# Side-chain requirements of a nanobody against Arabidopsis LIP1

A surface rich in lysine and arginine poses a double problem: a binder must accommodate both their charged tips and their hydrocarbon stems. The site considered here, on triacylglycerol lipase 1 (LIP1) of Arabidopsis thaliana, presented such residues along a helix flanked by loops.

Target sequence: SHLLHGSPVNSLCADLIHPANYSCTEHSIQTKDGYILALQRVASLGPRLQSGPPVLLQHGLFMAGDVWFLNSPKESLGFILADHGFDVWVGNVRGTRYSYGHVTLSDTDKEFWDWSWQDLAMYDLAEMIQYLYSISNSKIFLVGHSQGTIMSFAALTQPHVAEMVEAAALLCPISYLDHVTAPLVERMVFMHLDQMVVALGLHQINFRSDMLVKLVDSLCEGHMDCTDFLTSITGTNCCFNASKIEYYLDYEPHPSSVKNIRHLFQMIRKGTFAQYDYGYFKNLRTYGLSKPPEFILSHIPASLPMWMGYGGTDGLADVTDVEHTLAELPSSPELLYLEDYGHIDFVLGSSAKEDVYKHMIQFFRAKVKSSSW

Starting nanobody sequence: EVQLLESGGGLVQPGGSLRLSCAASGFTFSSHWMDWVRQAPGKGPEWVSGIDDSGDWMHYADSVKGRFTISRDNSKNTLYLQMNSLRAEDTAVYYCAKEGWTNWGEPDHRGQGTLVTVSS

This is the structural model for those sequences.
Amino acid sequence: SHLLHGSPVNSLCADLIHPANYSCTEHSIQTKDGYILALQRVASLGPRLQSGPPVLLQHGLFMAGDVWFLNSPKESLGFILADHGFDVWVGNVRGTRYSYGHVTLSDTDKEFWDWSWQDLAMYDLAEMIQYLYSISNSKIFLVGHSQGTIMSFAALTQPHVAEMVEAAALLCPISYLDHVTAPLVERMVFMHLDQMVVALGLHQINFRSDMLVKLVDSLCEGHMDCTDFLTSITGTNCCFNASKIEYYLDYEPHPSSVKNIRHLFQMIRKGTFAQYDYGYFKNLRTYGLSKPPEFILSHIPASLPMWMGYGGTDGLADVTDVEHTLAELPSSPELLYLEDYGHIDFVLGSSAKEDVYKHMIQFFRAKVKSSSW
Amino acid sequence: EVQLLESGGGLVQPGGSLRLSCAASGFTFSSHWMDWVRQAPGKGPEWVSGIDDSGDWMHYADSVKGRFTISRDNSKNTLYLQMNSLRAEDTAVYYCAKEGWTNWGEPDHRGQGTLVTVSS
Repeated sequence: SHLLHGSPVNSLCADLIHPANYSCTEHSIQTKDGYILALQRVASLGPRLQSGPPVLLQHGLFMAGDVWFLNSPKESLGFILADHGFDVWVGNVRGTRYSYGHVTLSDTDKEFWDWSWQDLAMYDLAEMIQYLYSISNSKIFLVGHSQGTIMSFAALTQPHVAEMVEAAALLCPISYLDHVTAPLVERMVFMHLDQMVVALGLHQINFRSDMLVKLVDSLCEGHMDCTDFLTSITGTNCCFNASKIEYYLDYEPHPSSVKNIRHLFQMIRKGTFAQYDYGYFKNLRTYGLSKPPEFILSHIPASLPMWMGYGGTDGLADVTDVEHTLAELPSSPELLYLEDYGHIDFVLGSSAKEDVYKHMIQFFRAKVKSSSW
Repeated sequence: EVQLLESGGGLVQPGGSLRLSCAASGFTFSSHWMDWVRQAPGKGPEWVSGIDDSGDWMHYADSVKGRFTISRDNSKNTLYLQMNSLRAEDTAVYYCAKEGWTNWGEPDHRGQGTLVTVSS
């Protein structure tokens, strides 16, 4: 049966989840700085006497909640978690097509796009966690991918957020970007494309089919193989079904702010895990410091269980940077290293259920069982 | 009526190994998730390990991960716990526990337990 809770044509529940024969309800929250964020609550329709714990799925850059449901129910983490009885919640950060609203601003206003991943961590993610905690009256399990892991590391340094989280599982974990190896990303950073975009007066990176095609066409005219474009921005991916790329493009990518891209480029250039760097004098006015405050990984509670999955061919979450993160964390996460896995394989890989998600779910169940007894 | 009968406990030196068994009857064993739970003297119960109905999905408490292996034989209605590299802090009564019918049901039955003592 279908639930018609004001399901517009472009609702994630209506587009991907109800057709797969899963329960899904649309929810919204308003952040303290006025953004209207969509969440979906997903469950299996099978008979159940008790529900499992809440889990929040936090997507990465240029993605949204759809990424967790783009493959079949046997392959997609969102469906797999629901089948295992988790109370699945799907987060969608500001600026994505599911979370495109604000109490006073329009997406055409430059102020609507005046944010970076630090705001996603401190407002979007923190307030989604608070919302789930309030509804469930229990600590939540957190899953992040890519930028979702940057947001998670930053948010978990805040005691009031960390105390609401039972455990975190981080796919392609990022806090440092010193060793990015994706060739096109390196070139864009070297050429200062982020500064050029600001100089042209742009405030968002808003991909449409036309824009994505134009970008790819522009790069391919420089004799780059267009079939290798994804590799050039993420590194090699072994294990997702490339014949489905056109289907994935019906849903992704999603917009993000230019300021967010600039913040990520600062991390690449400077090797920092810190708030946005406005430059010497504006930093003094904004932070009271000449350099932006750093996020300190050792402030994450040592008691918070963490699991991390990362890949040997990931050109964004490079192994060297992951090892740097591990050295600064206050405790040792449980690790899954997959030599052949790339950045996209962790969310869209056809074998990821057995290779990745089984291990993550076993970790989560162990934490639930240990705390219950 | 559900019965869970643990065996295989005993006295073992640190670094030694033991294999615990749990004979199950009175329910459809192959349809239920199973757990091992232990209780050390003067302490509350501690979950040790769990296994799904098919034997494909296993999970462990941090204190035993890498040293203990849970398994099951659905044709013999038997649950196992292989304990290697035993330590003094593993000394406890070990209980076989049956989960309820749901994936997240609390245990609804336990056996009488089998004592494991790790001492030099």

All structures and binding effects were computed, and none was measured. Numbering is sequential along each chain and follows no antibody scheme. Mutated residues always belong to the binder, and each variant was built on and compared with the running best.

## Residues facing the basic helix

On the matter of M58L with E99Q, predicted binding suffered greatly. In the starting design, the M58 backbone hydrogen-bonded to target Q362, and E99 in CDR3 formed salt bridges with target R365 and K369. The variant could not be placed reliably and was dropped. Loss of the negative charge was a plausible cause, though it was not tested alone.

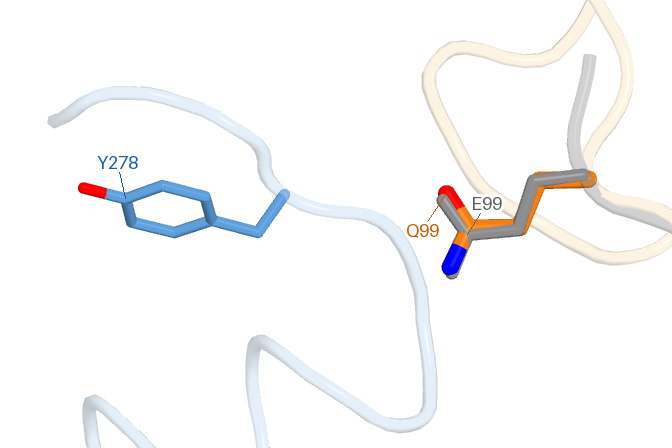
E99Q is shown with the old binder laid onto the new pose, the old side chain gray, the new one orange and target Y278 blue. The close-ups each come from a single predicted structure, whose polar contacts are dashed; the text goes by what most predictions agree on, which may be fewer bonds.

W33Y with W101Y probably left the binder holding the target more tightly, according to the prediction. Y33 in CDR1 lay against target R365, as the tryptophan had. Y101 grazed target P47 and R48, whereas W101 had lacked a steady partner. These small differences did not clearly explain the gain. Both mutations were carried forward.

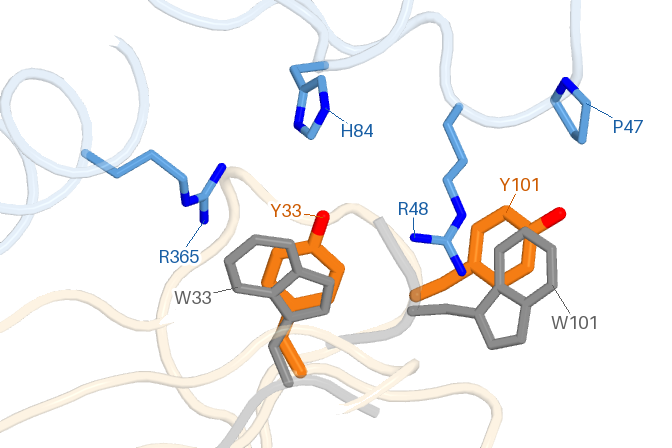
W33Y and W101Y are shown with target P47, R48, H84 and R365.

The effect of M58N, E99Q and W104L was to lower predicted affinity sharply. In the running best, M58 bonded through its backbone to target Q362, and E99 paired with target K369. W104 nestled among target G52, P53, G85, F86, R365 and V368 and hydrogen-bonded to the target H84 backbone. No dependable complex emerged, perhaps because a charge and a large ring were removed together.

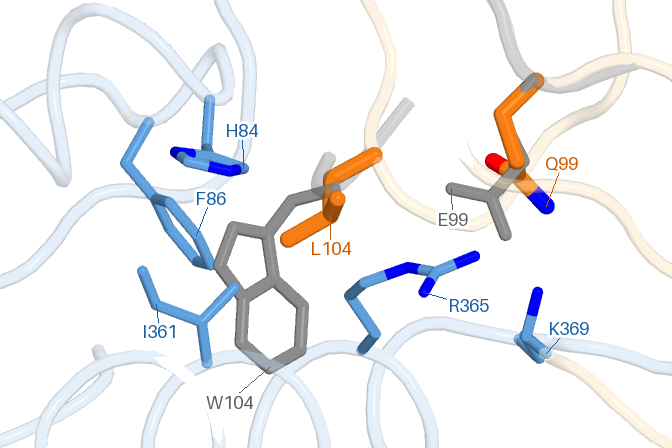
W104L and E99Q are shown with target H84, F86, I361, R365 and K369, with the old binder laid onto the new pose.

## CDR2 and the CDR3 tip

For W57H, H59L and W104Y together, modelled binding deteriorated severely. W57 had covered target H84, K358 and I361, H59 had rested on target Q362, R365 and A366, and W104 had spanned the loops and helix. With all three side chains altered, the binding mode became uncertain, and no single mutation could be blamed.

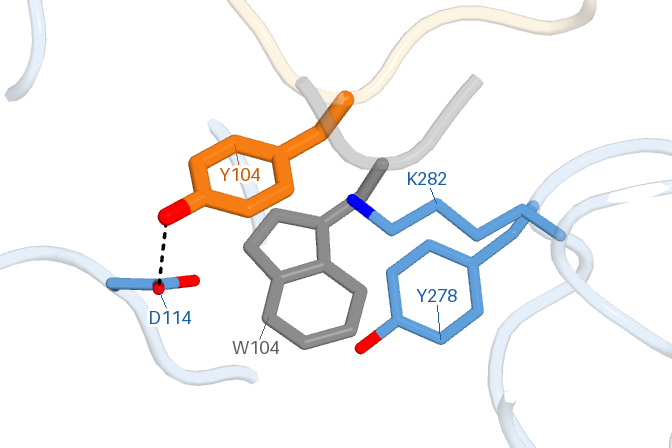
W104Y is shown with target D114, Y278 and K282, with the old binder laid onto the new pose.

W57Y, M58N and N103H were predicted to leave the binder more tightly bound. Y57 kept the tryptophan's partners, reached target Q362 and hydrogen-bonded to target H84. N58 and H103 preserved the backbone hydrogen bonds to target Q362 and R365, respectively, and H103 also leaned against target H84. Fuller engagement of that histidine may have helped. All three mutations entered the running best.

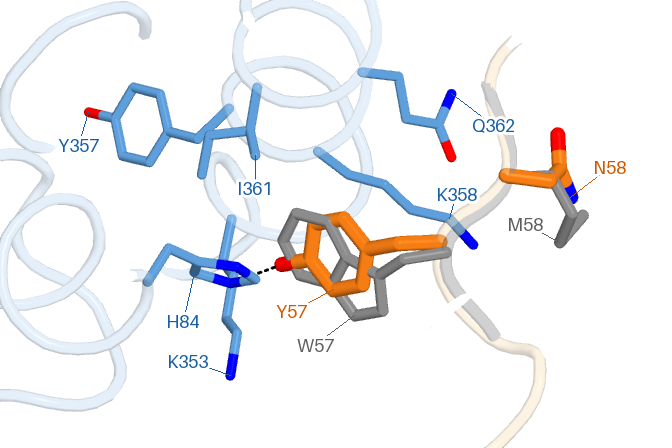
W57Y and M58N are shown with target H84, K353, Y357, K358, I361 and Q362.

What D56E and T102R did was lower the expected affinity. E56 kept the backbone hydrogen bond to target K358, but its longer side chain brought a negative charge near target E354. R102 exchanged threonine's contact with target L49 for a backbone hydrogen bond to target Q50. Binder H103 and W104 also engaged Q50, while W104 lost target S51 and G85. Repulsion or loop rearrangement may have outweighed the new bonds, and neither mutation was kept.

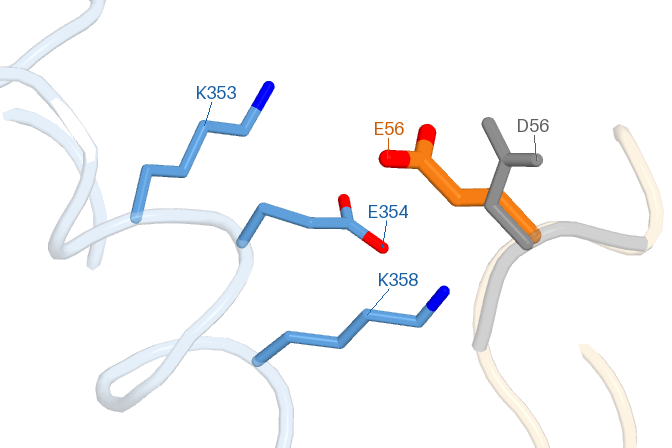
D56E is shown with target K353, E354 and K358.

As for H59W with W104N, predicted binding was essentially unaffected. W59 still covered target Q362, R365 and A366 but lacked histidine's hydrogen bond to R365. N104 gave up the tryptophan's broad contacts and only brushed target Q50. Binder Y101 and T102 gained hydrogen bonds to target P47 and Q50, respectively, and these or the larger ring at 59 may have compensated. The running best was unchanged.

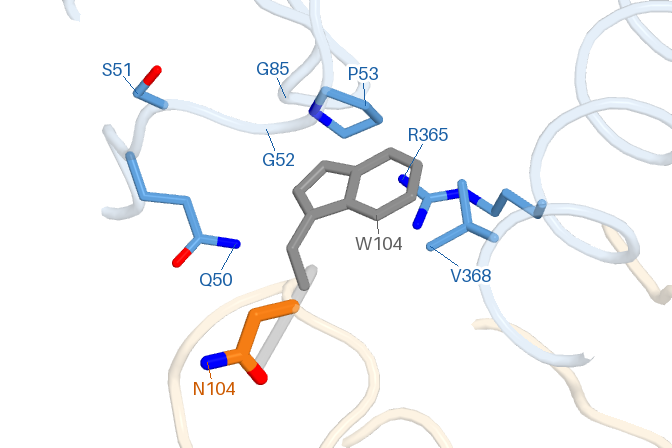
W104N is shown with target Q50, S51, G52, P53, G85, R365 and V368.

In the prediction, D53K with Y57W left the binder far less tightly bound, with no trustworthy placement. D53 had made no steady contact, whereas Y57 had hydrogen-bonded to target H84 and lain along the helix. Because earlier designs had accommodated W57, suspicion fell on the added positive charge facing a basic site, although the mutations were not separated.

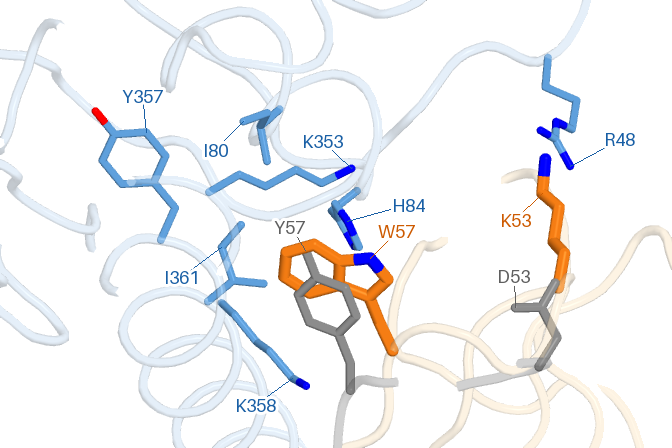
Y57W and D53K are shown with target R48, I80, H84, K353, Y357, K358 and I361.

H59Q alone lowered computed affinity drastically. The histidine had lain across target Q362, R365 and A366 and hydrogen-bonded to R365, but glutamine yielded no credible complex. Glutamine can also form hydrogen bonds, so the flat ring was probably the missing feature.

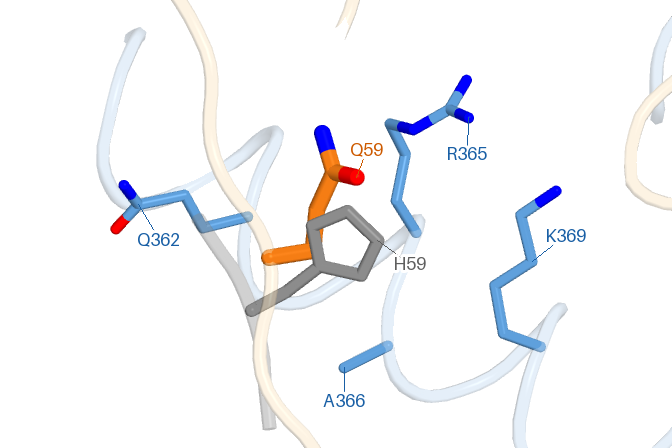
H59Q is shown with target Q362, R365, A366 and K369.

## The helix face and its flanking loops

In the case of H59Y with P107M, predicted binding improved. Y59 covered target Q362, R365 and A366 without histidine's hydrogen bond, and M107, like the proline, met target W373. Binder Y33 and T102 gained contacts with target L49, and binder W47 with target S370. A broader ring and a flexible hydrophobic chain may each have fitted better. Both were retained.

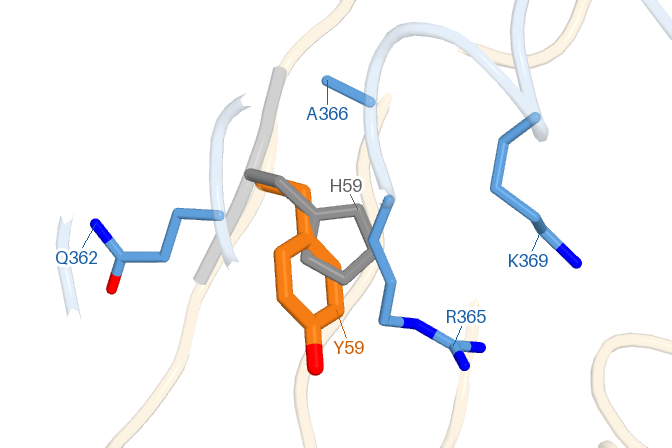
H59Y is shown with target Q362, R365, A366 and K369.

Y59N with Y101V was expected to leave the binder much more weakly attached. N59 touched the same helix residues with a smaller, more polar side chain. Y101 had rested against target R48 and shared a backbone hydrogen bond with target L49, whereas V101 merely skimmed that loop. Target R48 also lost its hydrogen bond with binder S31 and its salt bridge with binder D53, suggesting that a loosened hold on the loop contributed.

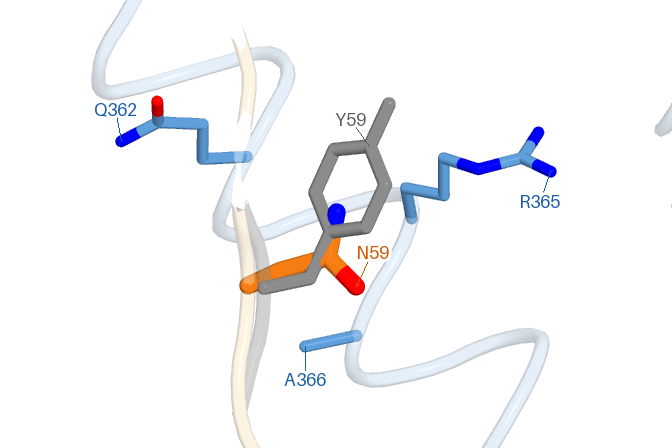
Y59N is shown with target Q362, R365 and A366.

The result of Y57V with E99I was a steep fall in modelled affinity. Y57 had contacted target H84, K358, I361 and Q362, and E99 had paired with target R365 and K369. The variant had no well-defined orientation, plausibly because valine lacks the ring's reach and isoleucine cannot form salt bridges.

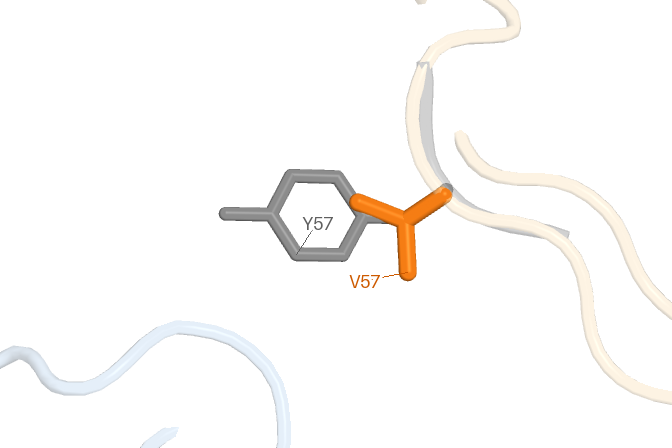
Y57V is shown with the old binder laid onto the new pose and no target residue near enough to draw.

With Y57H alone, predicted binding suffered heavily. Tyrosine's contacts with target H84, K358, I361 and Q362 gave way to an unreliable pose. Since tryptophan had been tolerated here, the position appeared to need a larger or more hydrophobic ring than imidazole.

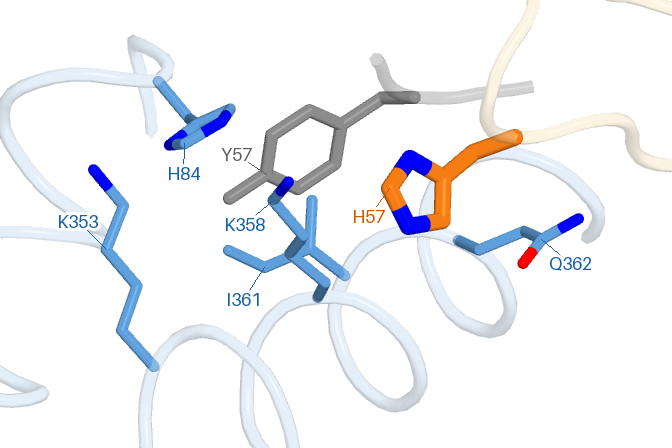
Y57H is shown with target H84, K353, K358, I361 and Q362.

Y59S with W104L probably left the binder less tightly bound, as modelled. S59 hydrogen-bonded to the target Q362 backbone and touched target A366, but no longer covered target R365. L104 retained much of the hydrophobic contact, yet lost target G85 and R365 and the hydrogen bonds to target Q50 and H84. Reduced cover of the arginine may explain the decline, and the variant was set aside.

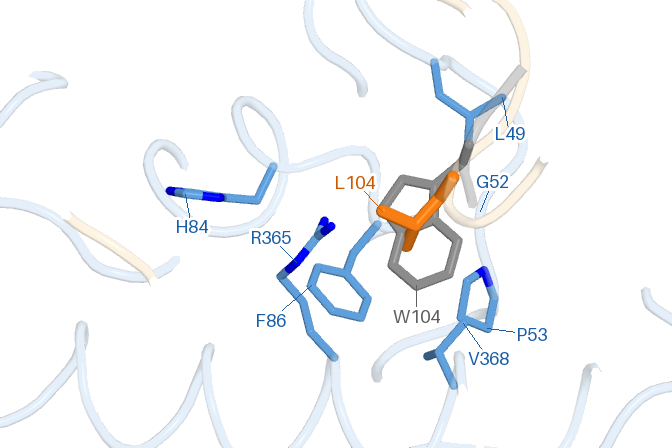
W104L is shown with target L49, G52, P53, H84, F86, R365 and V368.

## The whole interface

The best design overall carried W33Y, W57Y, M58N, H59Y, W101Y, N103H and P107M. It ranked far above the start in predicted binding, with a confidently modelled interface.

Final sequence: EVQLLESGGGLVQPGGSLRLSCAASGFTFSSHYMDWVRQAPGKGPEWVSGIDDSGDYNYYADSVKGRFTISRDNSKNTLYLQMNSLRAEDTAVYYCAKEGYTHWGEMDHRGQGTLVTVSS

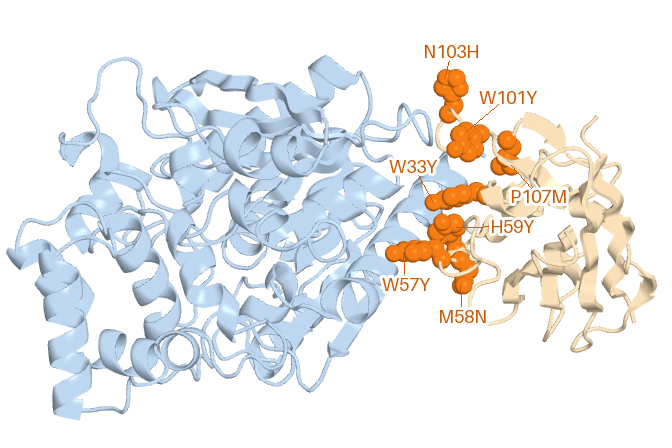
The final complex is shown with the target pale blue, the binder pale orange and side chains differing from the start as orange spheres.

The predictions favored aromatic rings at binder positions 57 and 59, laid against the target helix from K358 to A366. Tyrosine occupied both in the best design, and the single mutations Y57H and H59Q gave the clearest evidence of their importance. Binder Y33 and Y101 along the target R48–L49 loop, and M107 against target W373, were favored only as parts of combined mutations. Binder W104 made broad contacts, although its replacement was tolerated alongside H59W.

The favored designs also kept acidic residues opposite the target's basic ones. In the best design, binder E99 met target R365 and K369, binder D35 met target K369, and binder D53 met target R48. The predictions argued against small side chains at binder positions 57 and 59 and, more tentatively, against neutralizing E99, placing a positive charge at 53 or extending the acid at 56 toward target E354.